# Antibody Fv variants against a helix-turn-helix protein

The target is a helix-turn-helix domain-containing protein from Pseudomonadota, possibly one domain of a larger chain. The site considered here spans helical segments and their adjoining loops.

Target sequence: MQSQLLSPKQLADRSGWPVARIRNLIAKQEIRHVRIGGSLFLPENAVDEYLAANMVEPKQKALVLVDSASRV

Starting Fv: VH: EVQLVESGGGLVQPGGSLRLSCAASGFIFSYYPMNWVRQAPGKGLEWVGQIENKASGYTTHYAESVKGRFTISRDDSKNSLYLQMNSLKTEDTAVYYCARGPLERPIGFNGWGQGTTVTVSS VL: DIVMTQTPLSLSVTPGQPASISCKSSQSLQDSDGNTGLNWVLQKPGQSPQRLIYEVSTRSSGVPDRFSGSGSGTDFTLKISRVEAEDVGVYYCMQTLKLYTFGQGTKLEIK

All structures and outcomes below are a model's predictions, plausible but untested by experiment. Each step compared one mutation with the baseline, meaning the best design up to that point. Binder residues are marked heavy or light, and all others belong to the target. Numbering runs sequentially along each chain rather than following an antibody scheme.

## Step 1: Heavy Leu103Phe

The starting Fv could not be placed reliably on the target, so the contacts of heavy Leu103, in CDR-H3, were unknown. What phenylalanine did to predicted binding was weaken it. The variant's placement was also uncertain, leaving no structural explanation.

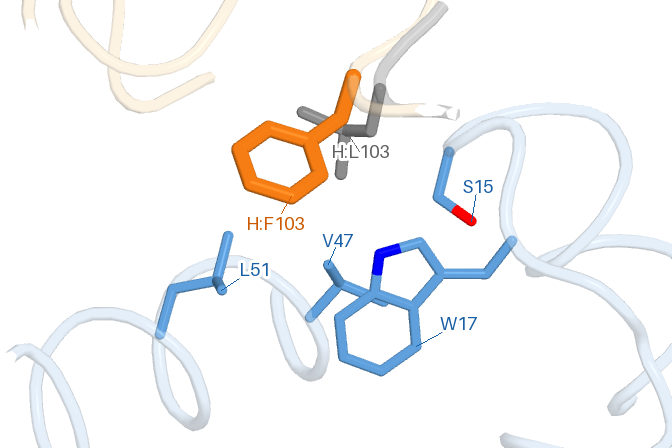
Heavy Leu103Phe, with the old side chain gray, the new one orange, and target Ser15, Trp17, Val47 and Leu51 blue. Each close-up shows one of several predicted models, with close polar atoms joined by dashes; the text goes by what most predictions agree on, which may be fewer bonds.

## Step 2: Heavy Arg100Glu

This mutation reversed the charge of a CDR-H3 residue whose partners were undefined. Per the model, binding moved downward from the baseline. Without a dependable complex, the loss could not be pinned on charge.

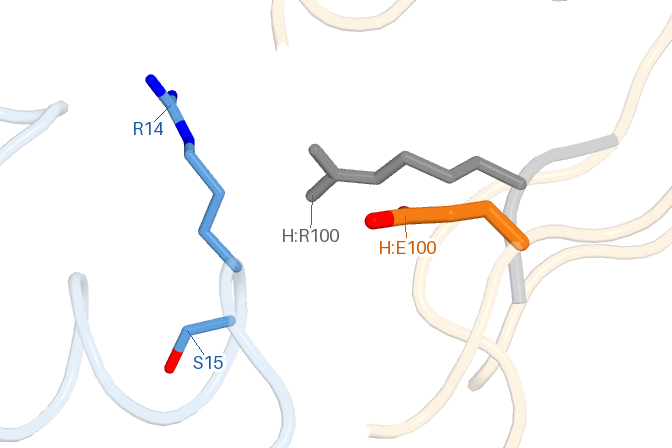
Heavy Arg100Glu with target Arg14 and Ser15.

## Step 3: Heavy Arg105Tyr

Heavy Arg105, also in CDR-H3, had no assignable contacts either. An aromatic replacement, heavy Arg105Tyr, weakened predicted binding to the target. How the variant sat remained unresolved.

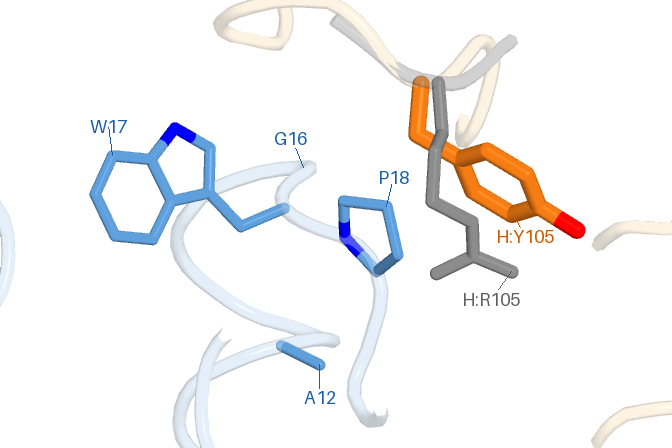
Heavy Arg105Tyr with target Ala12, Gly16, Trp17 and Pro18.

## Step 4: Heavy Arg105Glu

The same arginine next became an acid. The computed effect was to weaken binding, again with no trustworthy placement. Both replacements removed a positive charge, but no contacts showed whether that was the cause.

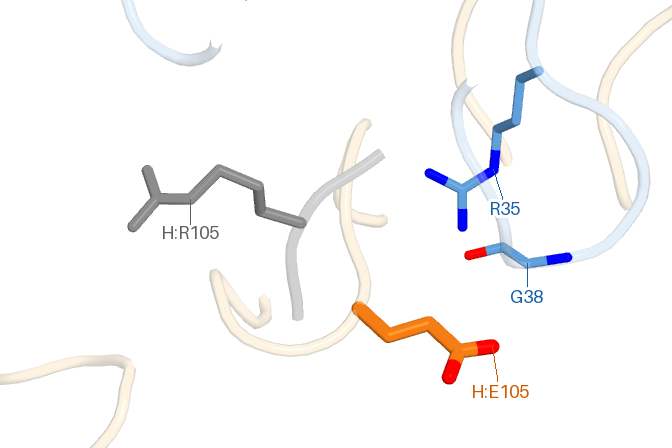
Heavy Arg105Glu with target Arg35 and Gly38, the old binder laid onto the new pose.

## Step 5: Heavy Asn110His

Heavy Asn110 lay near the end of CDR-H3, its partners unknown. With histidine there, modelled binding moved upward. The Fv now took a well-defined position, with heavy His110 resting against Arg14. An imidazole ring offers a broader face than an amide, which may suit an arginine neighbour. This variant became the baseline.

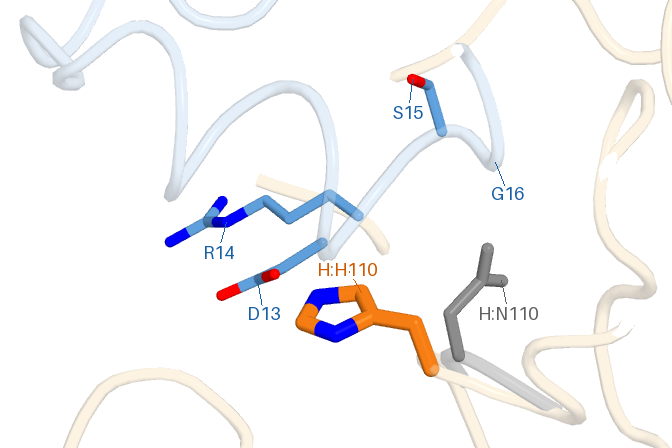
Heavy Asn110His with target Asp13, Arg14, Ser15 and Gly16.

## Step 6: Heavy Glu104Asp

In the new baseline, heavy Glu104 of CDR-H3 lay against Pro18 and formed a salt bridge with Arg21. Shortening it to aspartate weakened predicted binding, and the complex became uncertain again. Since the charge was retained, glutamate's extra reach probably mattered.

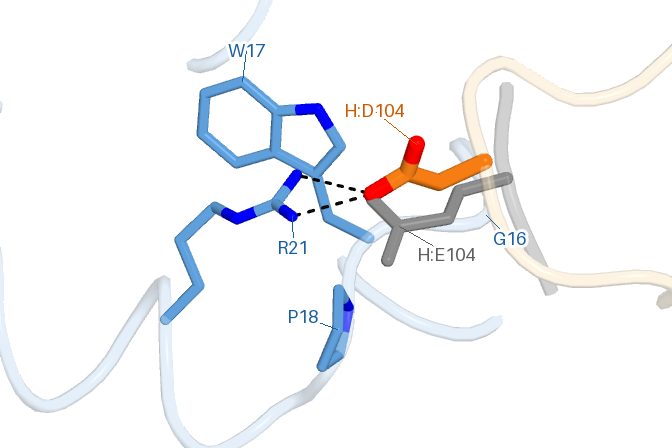
Heavy Glu104Asp with target Gly16, Trp17, Pro18 and Arg21.

## Step 7: Light Ser60Ile

Light Ser60, in CDR-L2, only grazed Asp13. What isoleucine did to predicted binding was strengthen it. The new side chain packed against Asp13, and heavy Ile107 gained contact with that residue too. The larger, branched group probably filled space that serine had left open. The mutation was carried forward.

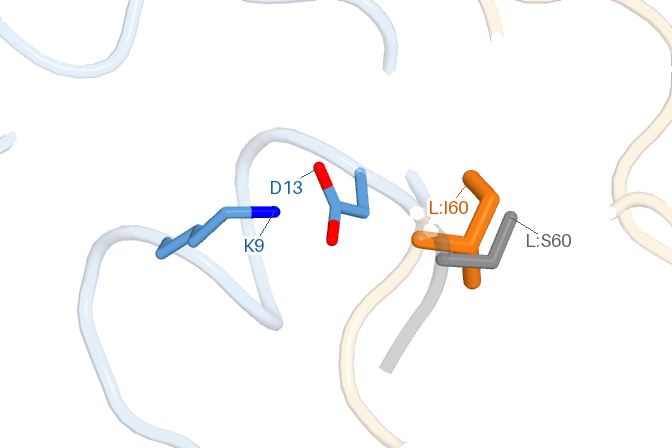
Light Ser60Ile with target Lys9 and Asp13.

## Step 8: Light Ile60Leu

Light Ile60, seated against Asp13, was exchanged for its isomer. Per the model, binding moved neither up nor down appreciably. Leucine only brushed Lys9 and Asp13, and light Ser61 lost a hydrogen bond to Asp13, so the contacts did not explain the tie. The baseline kept isoleucine.

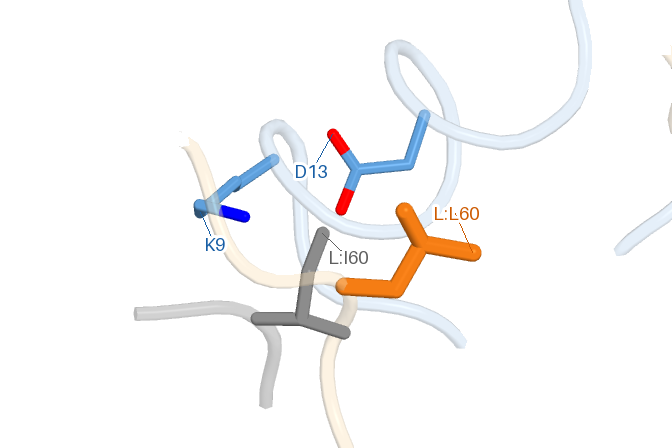
Light Ile60Leu with target Lys9 and Asp13.

## Step 9: Heavy Glu104Leu

Heavy Glu104 was still touching Pro18 and pairing with Arg21. A nonpolar replacement, heavy Glu104Leu, greatly weakened predicted binding. Leucine leaned on Trp17 and Arg21 but could form no salt bridge, and heavy Leu103 lost its packing against Ser15. Together with the aspartate result, this suggested a need for both charge and length.

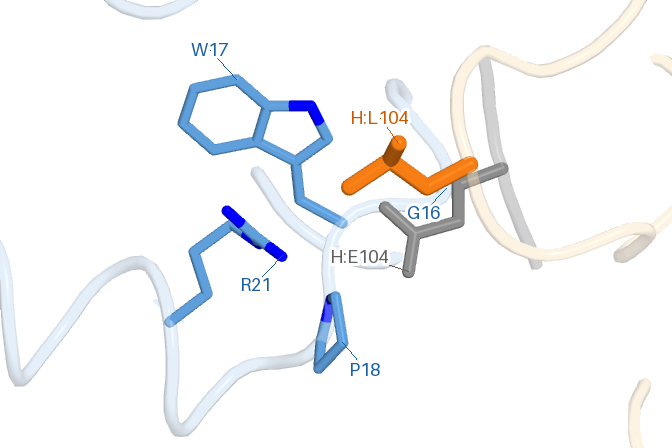
Heavy Glu104Leu with target Gly16, Trp17, Pro18 and Arg21.

## Step 10: Heavy Arg105Thr

In this baseline, heavy Arg105 shared a backbone-to-backbone hydrogen bond with Gly16 and lay across Gly16 and Pro18. What threonine did to modelled binding was weaken it sharply, leaving no reliable placement. Tyrosine and glutamate had also lost ground, so arginine's long, flexible, cationic side chain may help seat this loop.

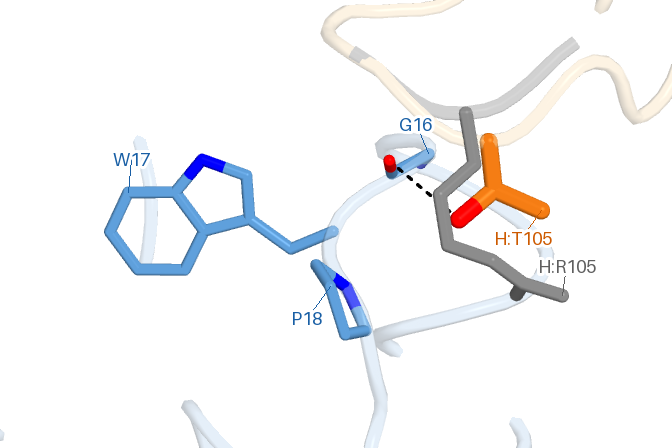
Heavy Arg105Thr with target Gly16, Trp17 and Pro18.

## Step 11: Heavy Tyr32Arg

Heavy Tyr32, in CDR-H1, both packed against Asp48 and hydrogen-bonded to it. With arginine, computed binding fell far below the baseline. Rather than pairing with the acid, arginine bonded to the Arg14 backbone and contacted Ser15, apparently a poor trade.

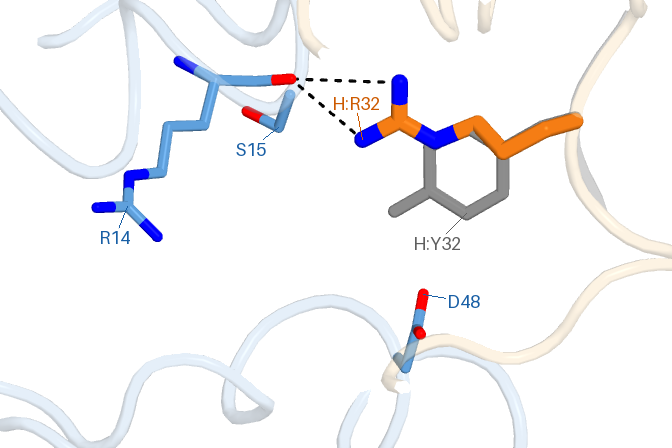
Heavy Tyr32Arg with target Arg14, Ser15 and Asp48.

## Step 12: Heavy Tyr31Ala

Neighbouring heavy Tyr31 covered Asp48, Leu51, Ala52 and Met55, and hydrogen-bonded to the Ala52 backbone. Trimming it to alanine greatly weakened predicted binding. Only a glancing contact with Leu51 remained, and heavy Tyr32 lost its packing against Asp48. The ring likely both buried this largely nonpolar patch and supported its neighbour.

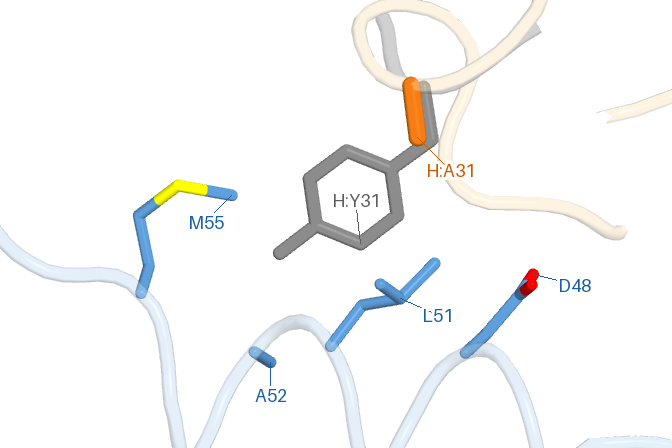
Heavy Tyr31Ala with target Asp48, Leu51, Ala52 and Met55.

## Step 13: Heavy Pro102Leu

Heavy Pro102, in CDR-H3, scarcely reached Ser15 and Gly16. The predicted effect of leucine was to strengthen binding. It settled against both residues, although heavy Leu103 gave up packing against Ser15, and heavy Ile107 against Asp13 and Gly16. A closer local fit or a freer backbone may have outweighed those losses. The mutation joined the baseline.

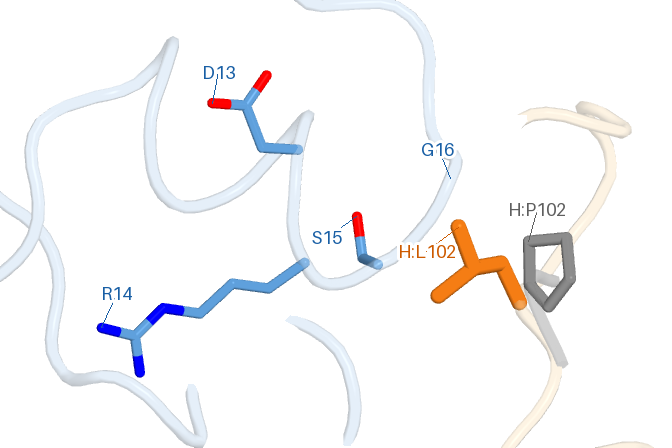
Heavy Pro102Leu with target Asp13, Arg14, Ser15 and Gly16.

## Step 14: Heavy Tyr32Phe

This mutation removed the hydroxyl through which heavy Tyr32 bonded to Asp48. Per the model, binding moved steeply downward. The remaining ring only skimmed Ser15 and Asp48, suggesting that the hydrogen bond also held it in place.

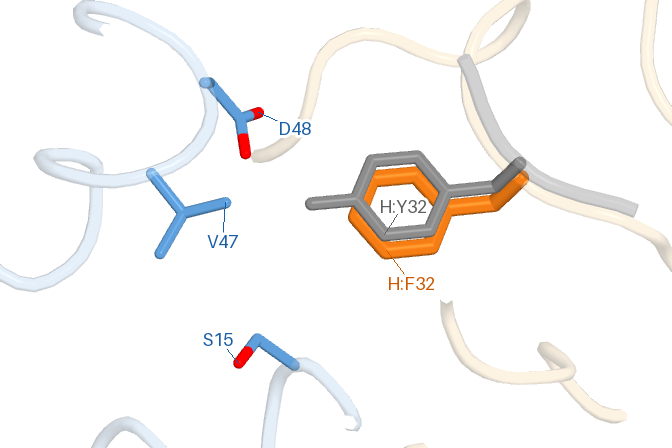
Heavy Tyr32Phe with target Ser15, Val47 and Asp48.

## Step 15: Heavy Tyr32Asp

The same tyrosine, facing Asp48, was next changed to an acid. Heavy Tyr32Asp severely weakened predicted binding, and the model found no convincing arrangement. Repulsion from Asp48 may have compounded the loss of ring and hydroxyl.

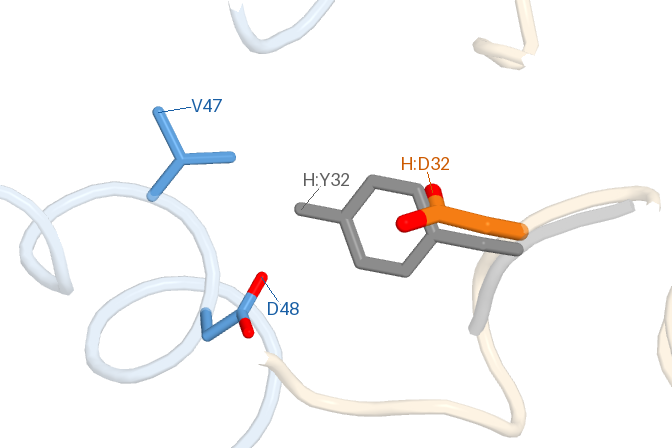
Heavy Tyr32Asp with target Val47 and Asp48, the variant laid onto the earlier design's pose.

## Step 16: Heavy Tyr32Asn

Here a neutral amide replaced the tyrosine bonded to Asp48. What asparagine did to expected binding was weaken it greatly, with the placement again unresolved. Asparagine can donate a hydrogen bond but is much shorter. All four replacements pointed to a need for a donor held at tyrosine's distance and angle.

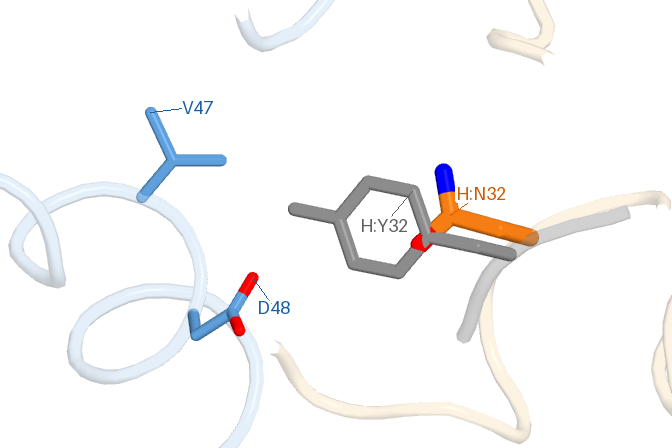
Heavy Tyr32Asn with target Val47 and Asp48, the variant laid onto the earlier design's pose.

## Step 17: Heavy Ile28Lys

Heavy Ile28, in CDR-H1, rested against Asp48 and bonded to it through its own backbone. With lysine, modelled binding moved downward from the baseline. Both interactions persisted and no salt bridge appeared, so the contacts did not account for the drop.

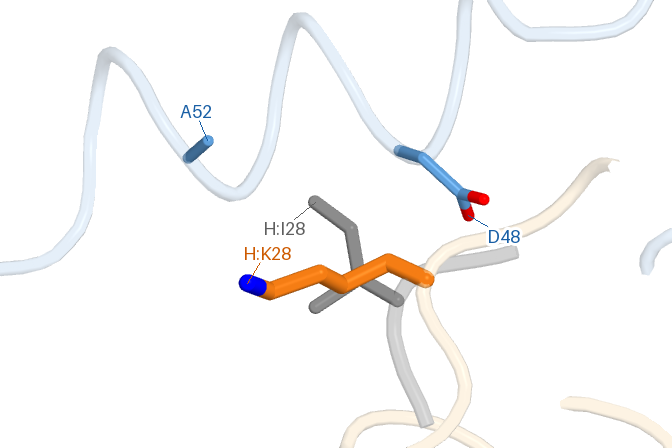
Heavy Ile28Lys with target Asp48 and Ala52.

## The best design and what the target wants

The best design combined heavy Asn110His, light Ser60Ile and heavy Pro102Leu. Its predicted binding was far better than that of the starting Fv, and its interface was modelled with confidence.

Final Fv: VH: EVQLVESGGGLVQPGGSLRLSCAASGFIFSYYPMNWVRQAPGKGLEWVGQIENKASGYTTHYAESVKGRFTISRDDSKNSLYLQMNSLKTEDTAVYYCARGLLERPIGFHGWGQGTTVTVSS VL: DIVMTQTPLSLSVTPGQPASISCKSSQSLQDSDGNTGLNWVLQKPGQSPQRLIYEVSTRISGVPDRFSGSGSGTDFTLKISRVEAEDVGVYYCMQTLKLYTFGQGTKLEIK

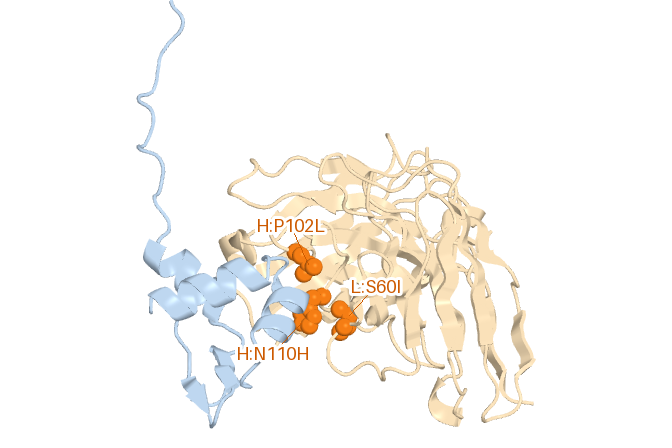
The final complex, with the target pale blue, the binder pale orange and side chains that differ from the start as orange spheres.

Around target Asp48, the predictions favor two CDR-H1 tyrosines: heavy Tyr31 to cover the patch extending to Met55, and heavy Tyr32 to bond with the acid. Beside them, isoleucine is preferred to lysine at heavy 28.

From target Arg14 to Arg21, they favor a close-fitting CDR-H3. Heavy His110 puts a ring against Arg14, heavy Leu102 puts nonpolar bulk over Ser15 and Gly16, and heavy Glu104 supplies an acid long enough to reach Arg21. Heavy Arg100, Leu103 and Arg105 hydrogen-bond to the target backbone, and each outranked the alternatives tried.

At target Asp13, they favor isoleucine or leucine at light 60, with light Arg51, Tyr54 and Ser61 providing hydrogen bonds nearby.

The predictions argue most strongly against trimming heavy Tyr31, replacing heavy Tyr32 even with phenylalanine, making heavy Glu104 nonpolar, or shortening heavy Arg105 to threonine. They also discourage adding a positive charge simply because Asp48 is close, as neither such mutation helped.